Researcher: The site on this Rid family detoxifying hydrolase from Staphylococcus aureus is mostly β-sheet, with greasy side chains lying beside charged ones. How does a 65-residue minibinder cover the first kind without leaving the second unpaired?

Target: HATVVNGMVYTSGQIPLNVDGHIVRAAALEQSSPVLDNLKVLLEDPGYALISVAIASIFIKDMNEFQKINEVYGLYFNDHKPARSCVEVARLPKDVTVEIELVSKIKEL

Starting binder: QESFTVEAIEADGVRALFLDRAAESEEEQQWILSELRARLRARGYDAEFVLTDDGNPRLRRLRRQ

Predicted complex (target, then binder):
């Protein structure tokens, strides 16, 4: 789920899985929080946090939903804002609407 | 400073946008672009960035491999 290389953390793409490992069956707005929660947990395990994120790569099913996804994203990245790409793709795993991966720079300075 | 524009990139119908942030140095900016290209390439996309007159990168082209 996450790899630590030379003090940087690379997460795998996270999809809207709940704590039971099942897909949150909902539209993009409701699927966004579980993804970001999963990413936050992945970073916290090796001692990082969202504030150390340098890059966010977002993959969405429908660019017309971007504003809704962005509203949720902003709740997690309100002070610190990483560089971000967002690409509309034909299909995501498990037919979810959103997948996000992060690259975090080390802040253990 | 978050600003974004939804840009339809003319490469196989792929729509994408890029939201830059102020980099702390030119070295950091180049690293960010290099990592973004690598992450997109891992997903099967070649990204091309250009610098605008203000020195900020813009996604110029995104191609599916």
């Amino acid at each position: 789920h996450a790899t630590v290389v030379n003090g940087m953390v690379y997460t795998s793409g996270q999809i809207p899985l709940n704590v039971d490992g099942h897909i949150v069956r909902a539209a993009a707005l409701e699927q966004s929080s579980p993804v970001l929660d999963n990413l936050k947990v992945l970073l916290e395990d090796p001692g990082y946090a969202l504030i150390s994120v340098a890059i966010a790569s977002i993959f969405i099913k429908d660019m017309n939903e971007f504003q809704k996804i962005n509203e949720v994203y902003g709740l997690y990245f309100n002070d610190h804002k990483p560089a971000r790409s967002c690409v509309e793709v034909a299909r995501l795993p498990k037919d979810v609407t959103v997948e996000i991966e992060l690259v975090s720079k080390i802040k253990e300075l | 400073q978050e600003s974004f524009t939804v840009e339809a990139i003319e490469a196989d119908g792929v729509r994408a946008l890029f939201l830059d942030r102020a980099a702390e140095s030119e070295e950091e900016q180049q690293w960010i672009l290099s990592e973004l290209r690598a992450r997109l390439r891992a997903r099967g996309y070649d990204a091309e960035f250009v610098l605008t007159d203000d020195g900020n990168p813009r996604l110029r082209r995104l191609r599916r491999q």

Modeller: Every structure and outcome here is a model's prediction, and none is a measurement. The binder starts with its second strand paired along target R84 to E88 and its helix lying across the sheet. Each round makes substitutions in the template, the best binder so far.

Researcher: Round 1 is F4L+L19N. Binder F4 has no steady contact, while L19 packs against target R84 and shares a backbone hydrogen bond with it. Is binding predicted to drop?

Modeller: No, it's predicted to rise, and this becomes the template. L4 reaches target F66, and N19 adds a hydrogen bond to R84, although binder R39 loses target V103. Either new contact could be responsible.

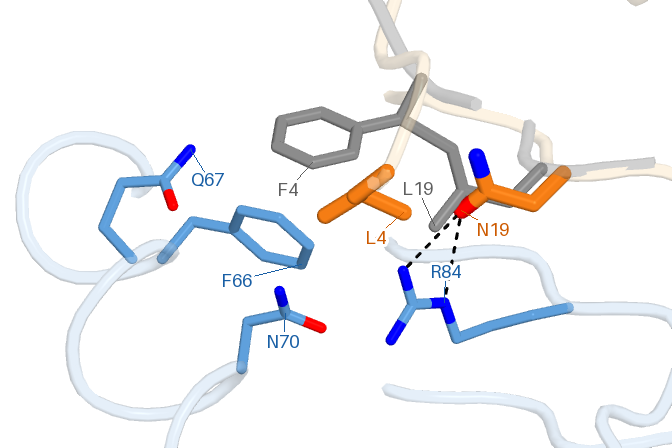
F4L+L19N near target F66 and R84, with old side chains gray, new ones orange and target residues blue. Throughout, dashed lines are the polar contacts of just the one model drawn; a bond that most other predictions lack is treated as absent in the text.

Researcher: Binder L17 rests on target F66 and C86 and pairs with the C86 backbone. What is the net effect of L17V?

Modeller: Essentially none is predicted, so the template stays. Valine keeps the backbone bond and F66, trading packing on C86 for target M63. A smaller, strand-friendly hydrophobe seems to serve equally well.

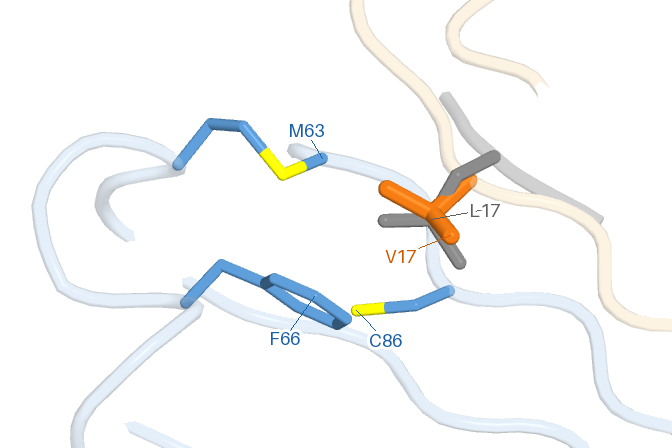
L17V beside target M63, F66 and C86.

Researcher: Binder R21, in a loop, lies against target K81, P82 and A83. Would R21D be expected to raise or lower binding?

Modeller: Lower it, most likely. D21 holds no steady contact. Binder A22 picks up target P82, but N19 loses its side-chain hold on target R84 and L40 leaves target F59. Those losses probably outweigh the gain in this template.

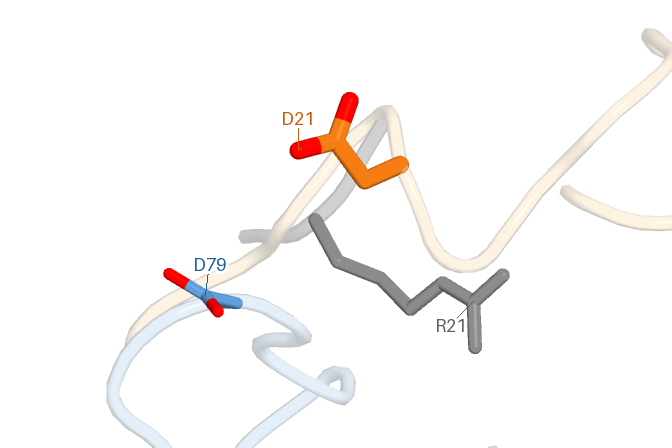
R21D near target D79, with the old binder laid onto the new pose.

Researcher: Binder E2 and D20 have no steady partners, and V14 grazes target V87 and E88. Does E2R+V14I+D20L improve, impair or maintain binding?

Modeller: It likely improves it, and all three carry forward. The new residues touch little: I14 brushes target V87, and L20 brushes A83 and R84. Elsewhere, binder F18 gains target S85 and L4 gains K81, while L17 and R21 shed some packing. The benefit may be indirect.

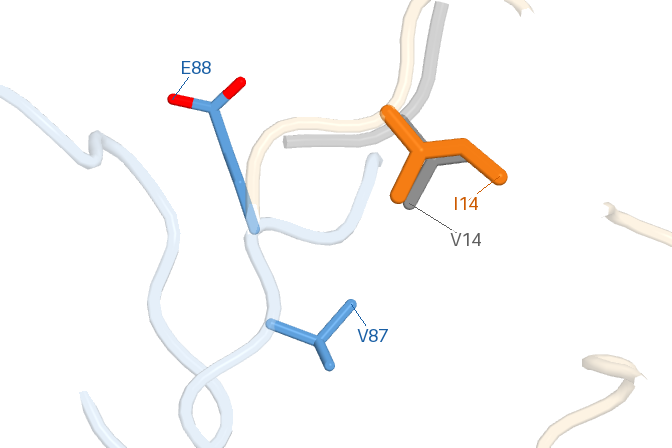
V14I beside target V87 and E88.

Researcher: Now binder I14 skims target V87, R21 skims K81, and L17 packs on F66 and pairs with C86. Does I14K+L17M+R21G leave binding unchanged?

Modeller: No, predicted binding goes down. K14 reaches target E88 and A90, M17 keeps leucine's contacts, and G21 has none. Binder N19 loses its side-chain bond to target R84, and L4 and R15 lose some packing. Glycine might loosen the loop, but the substitutions can't be separated.

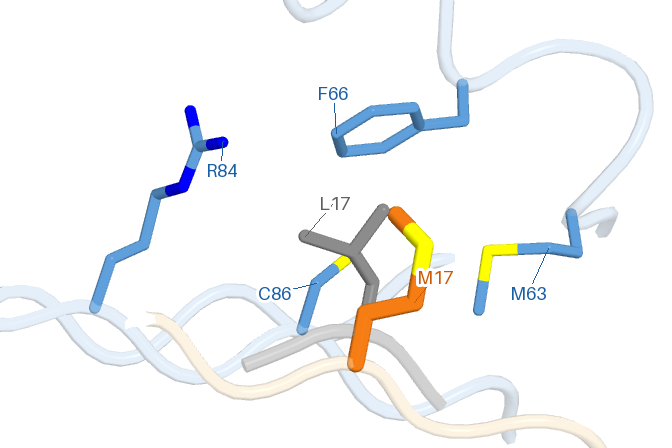
L17M beside target M63, F66, R84 and C86.

Researcher: Binder L4 touches target K81. R15 forms salt bridges with target D62 and E88 and a hydrogen bond with N64, while R43 bridges to target E99 and E101. Is L4F+R15L+R43N a weaker or stronger partner?

Modeller: Weaker, the predictions suggest. F4 has no steady contact. L15 retains packing and backbone pairing, and N43 hydrogen-bonds to target E101, but the salt bridges at both positions vanish. Leaving those acids without positive partners is a plausible cost.

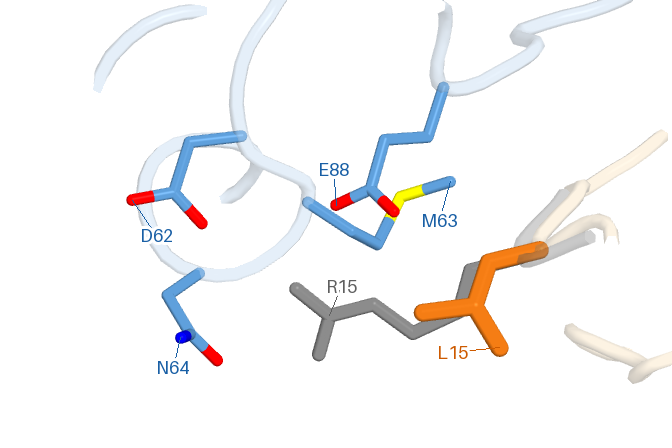
R15L among target D62, M63, N64 and E88.

Researcher: Binder R39 only skirts target S57, E101 and V103, and L62 skirts V87. Assume R39Y+L62F is introduced. Is binding predicted to drop?

Modeller: Yes, sharply. No reliable pose emerges, so there are no new contacts to read. The rings may crowd the interface or the binder's own fold.

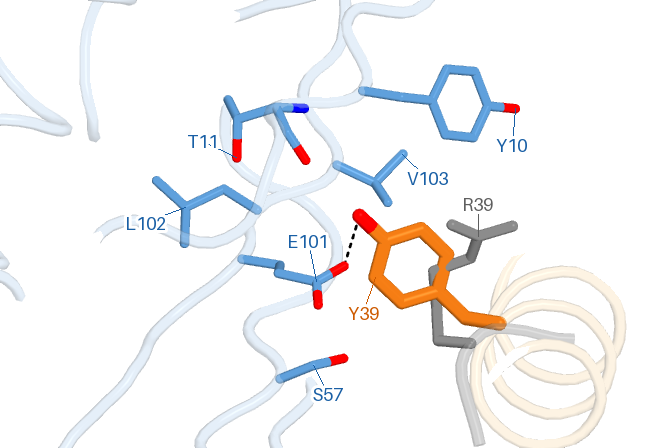
R39Y near target Y10, S57, E101 and V103.

Researcher: On the paired strand, binder A16 packs against target V87 and F18 against S85, while N19 bonds to R84. What is the net effect of A16S+F18L+N19A?

Modeller: A large predicted loss, with the binder's placement uncertain. Changing three strand residues that contact the target may undermine the pairing.

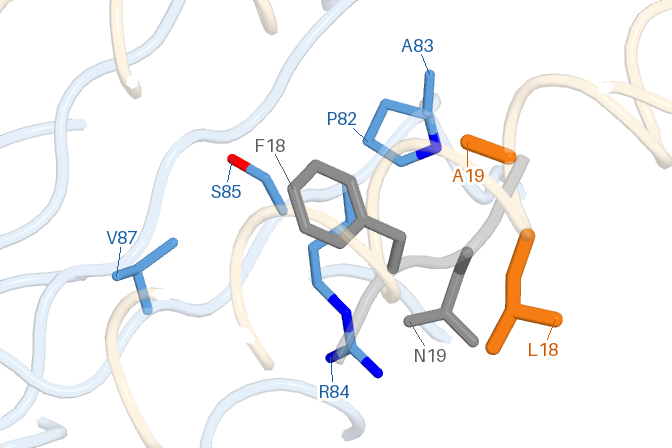
F18L and N19A near target R84, S85 and V87, with the variant laid onto the earlier pose.

Researcher: Binder L40, on the helix, lightly touches target F59 and V87. Would L40W be expected to raise or lower binding?

Modeller: Lower it, most likely by a lot. W40 packs against target S85 and V87 and hydrogen-bonds to S85. Yet binder R15 loses target D62 and N64, and Y45 loses V87. The bulky indole probably shifts the binder, gaining local contacts at the expense of others.

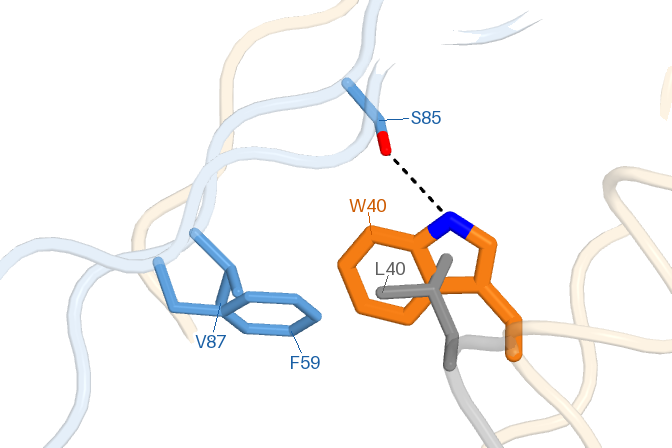
L40W beside target F59, S85 and V87.

Researcher: Binder F18 covers target S85, N19 bonds to R84, and L20 grazes A83 and R84. Estimate whether F18G+N19L+L20I improves, impairs or maintains binding.

Modeller: It likely impairs it severely, and no trustworthy pose remains. Leucine at 19 is compatible with the starting complex, so suspicion falls more on glycine, which removes the ring and favors strands poorly. That is only an inference.

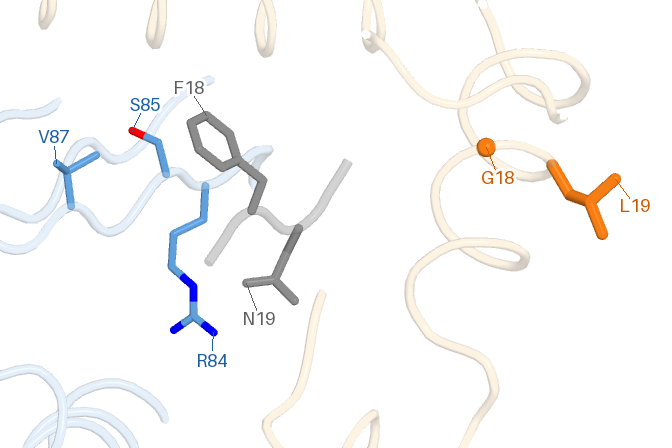
F18G and N19L near target R84, S85 and V87, with the variant laid onto the earlier pose.

Researcher: Binder A8 has no steady contact, R21 brushes target K81, and L36 packs on target I55. Does A8I+R21D+L36F leave binding unchanged?

Modeller: No, predicted binding goes up, giving a new template. I8 reaches target M63, and F36 spreads over I55, A83, R84 and S85. Binder A22, I32 and R39 also gain packing, while N19 and Y45 lose some. D21 has no steady partner and is unfavorable alone in round 3, so the larger hydrophobes are the likelier contributors.

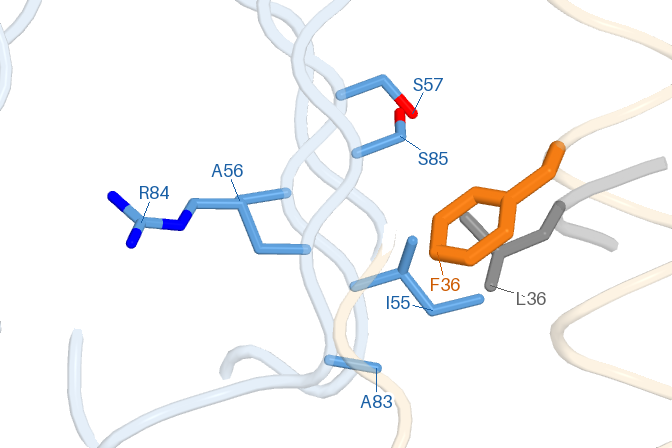
L36F over target I55, A83, R84 and S85.

Researcher: Binder I32 shares target I55 and A83 with F36. Y45 now packs on target V89 and bonds to the A90 backbone. Is I32Y+F36N+Y45K weaker or stronger?

Modeller: Much weaker, it appears, with no dependable predicted pose. Two hydrophobic helix residues turn more polar and the ring at 45 goes, so several supports may fail together.

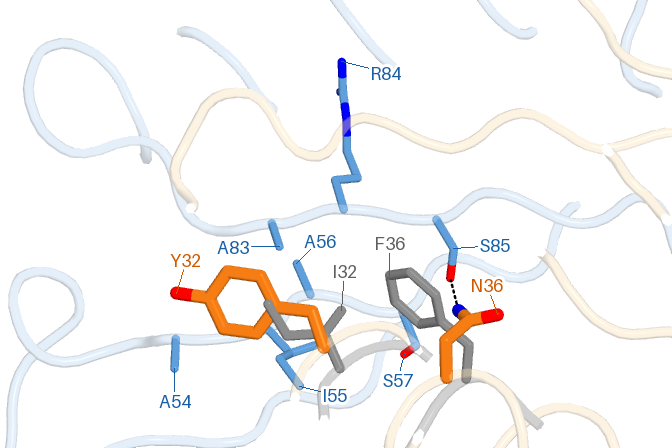
I32Y and F36N near target I55, A83, R84 and S85.

Researcher: Binder T52, on the third strand, has no steady target contact. With T52D, is binding predicted to drop?

Modeller: No, it's predicted to stay about level, and the template keeps threonine. D52 finds no partner either, so its charge presumably sits too far away to matter.

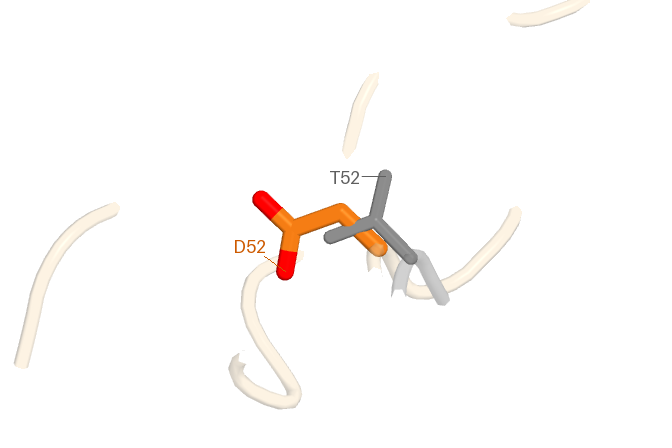
T52D, with no target residue close enough to draw.

Researcher: Binder Y45 holds target V89 and A90, L62 grazes V87, and R64 sits near the like-charged target R91. What is the net effect of Y45L+L62Q+R64L?

Modeller: A large predicted loss. L45 merely brushes target V87, and Q62 and L64 have no steady contacts. Binder I8, R15 and F18 lose contacts too. Any relief of charge repulsion seems outweighed, perhaps by losing tyrosine's packing and hydrogen bond.

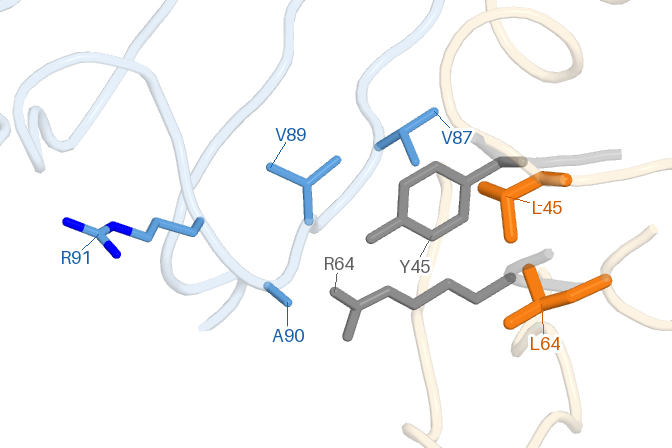
Y45L and R64L near target V87, V89, A90 and R91.

Researcher: Binder I8 touches target M63, Q29 has no steady partner, and F36 spans target I55 and A83 to S85. Would I8A+Q29L+F36H raise or lower binding?

Modeller: Lower it steeply, by prediction. A8 and L29 make no steady contacts. H36 hydrogen-bonds to target S85 but gives up I55 and A83, and binder F18, A22 and L40 also lose packing. Reduced hydrophobic coverage is a reasonable explanation.

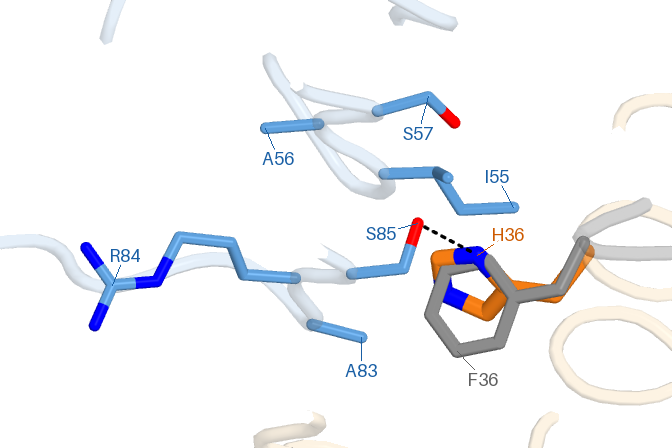
F36H near target I55, A83, R84 and S85.

Researcher: Binder A11, on the first strand, has no steady target contact. Does A11V improve, impair or maintain binding?

Modeller: It likely improves it, and joins the template. V11 has no steady contact either, so the interface doesn't explain this. Valine's preference for strands may steady the binder's fold.

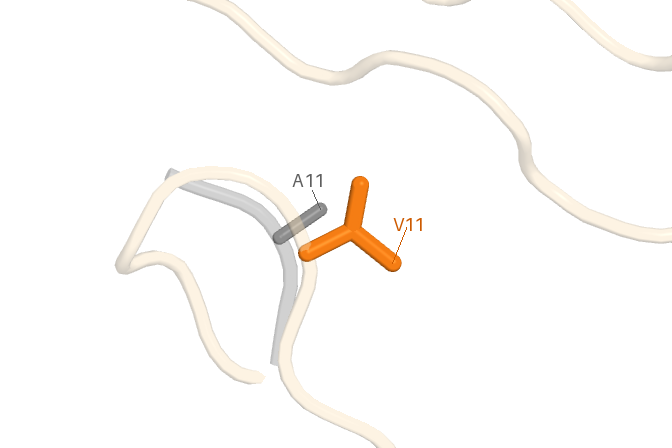
A11V, with no target residue near enough to show.

Researcher: Binder F36 still covers target I55, A83, R84 and S85. Does F36E leave binding unchanged?

Modeller: No, predicted binding goes down. E36 keeps target I55 and hydrogen-bonds to S57 and S85, but loses packing along A83 to S85, while binder Y45 loses its bond to target A90. This substitution isolates position 36 and suggests that the new hydrogen bonds don't repay burying a charge in place of the ring.

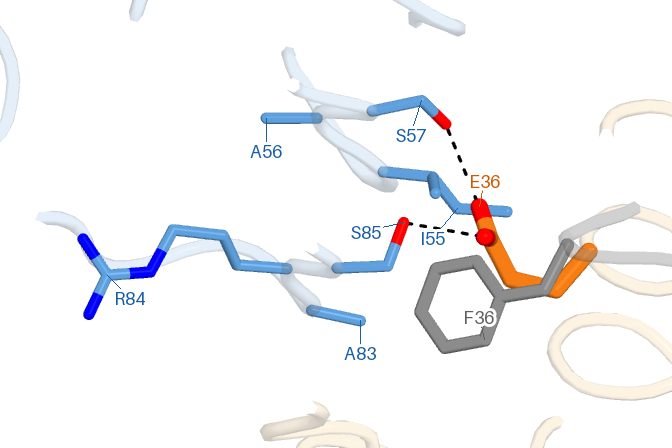
F36E near target I55, S57, A83 and S85.

Researcher: Binder R39 bridges to target E101, R43 bridges to E99 and E101 and rests on F59, and Y45 holds V89 and A90. Is R39Y+R43E+Y45D weaker or stronger?

Modeller: Far weaker in the prediction, with no credible pose. Removing both arginines and adding acids near target glutamates probably turns attraction into repulsion, though losing Y45 may also matter.

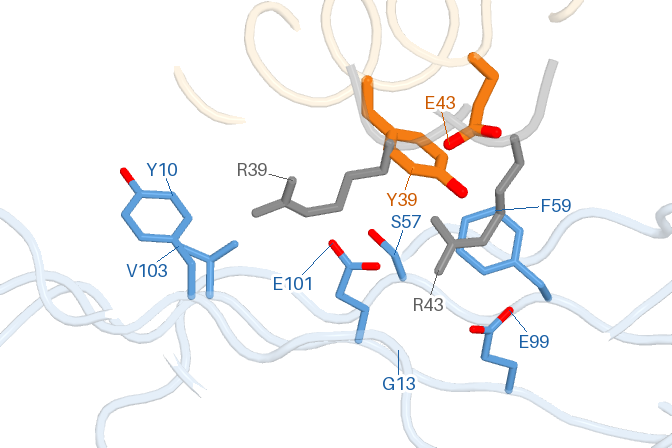
R39Y and R43E near target F59, E99 and E101, with the variant laid onto the earlier pose.

Researcher: Which design comes out best?

Modeller: The round 16 template, carrying E2R+F4L+A8I+A11V+V14I+L19N+D20L+R21D+L36F. It is predicted to bind far better than the start, with a confidently modelled interface.

Final binder: QRSLTVEIIEVDGIRALFNLDAAESEEEQQWILSEFRARLRARGYDAEFVLTDDGNPRLRRLRRQ

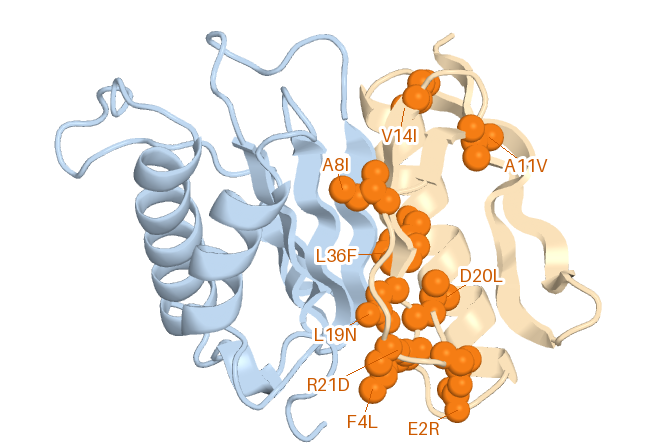
The final complex, with the target pale blue, the binder pale orange and side chains that differ from the start as orange spheres.

Researcher: What does this target want from a binder?

Modeller: The predictions favor a strand whose positions 15, 17 and 19 pair with the backbone of target E88, C86 and R84. Leucine or valine suits 17, while F18 covers target S85 and V87 and I8 adds packing on M63 and F66.

On the helix, they favor hydrophobic W31, I32 and F36 around target I55, with a modestly sized leucine at 40. Arginines at 15, 39 and 43 meet the target's acids, E28 pairs with target K105, and Y45 holds target V89 and A90. Much of this rests on contacts and grouped substitutions, with the most direct evidence at 17, 36 and 40.

They disfavor tryptophan at 40, polar replacements at 36, stripping side chains from the paired strand, and removing the positive charges that face target D62, E88, E99 and E101.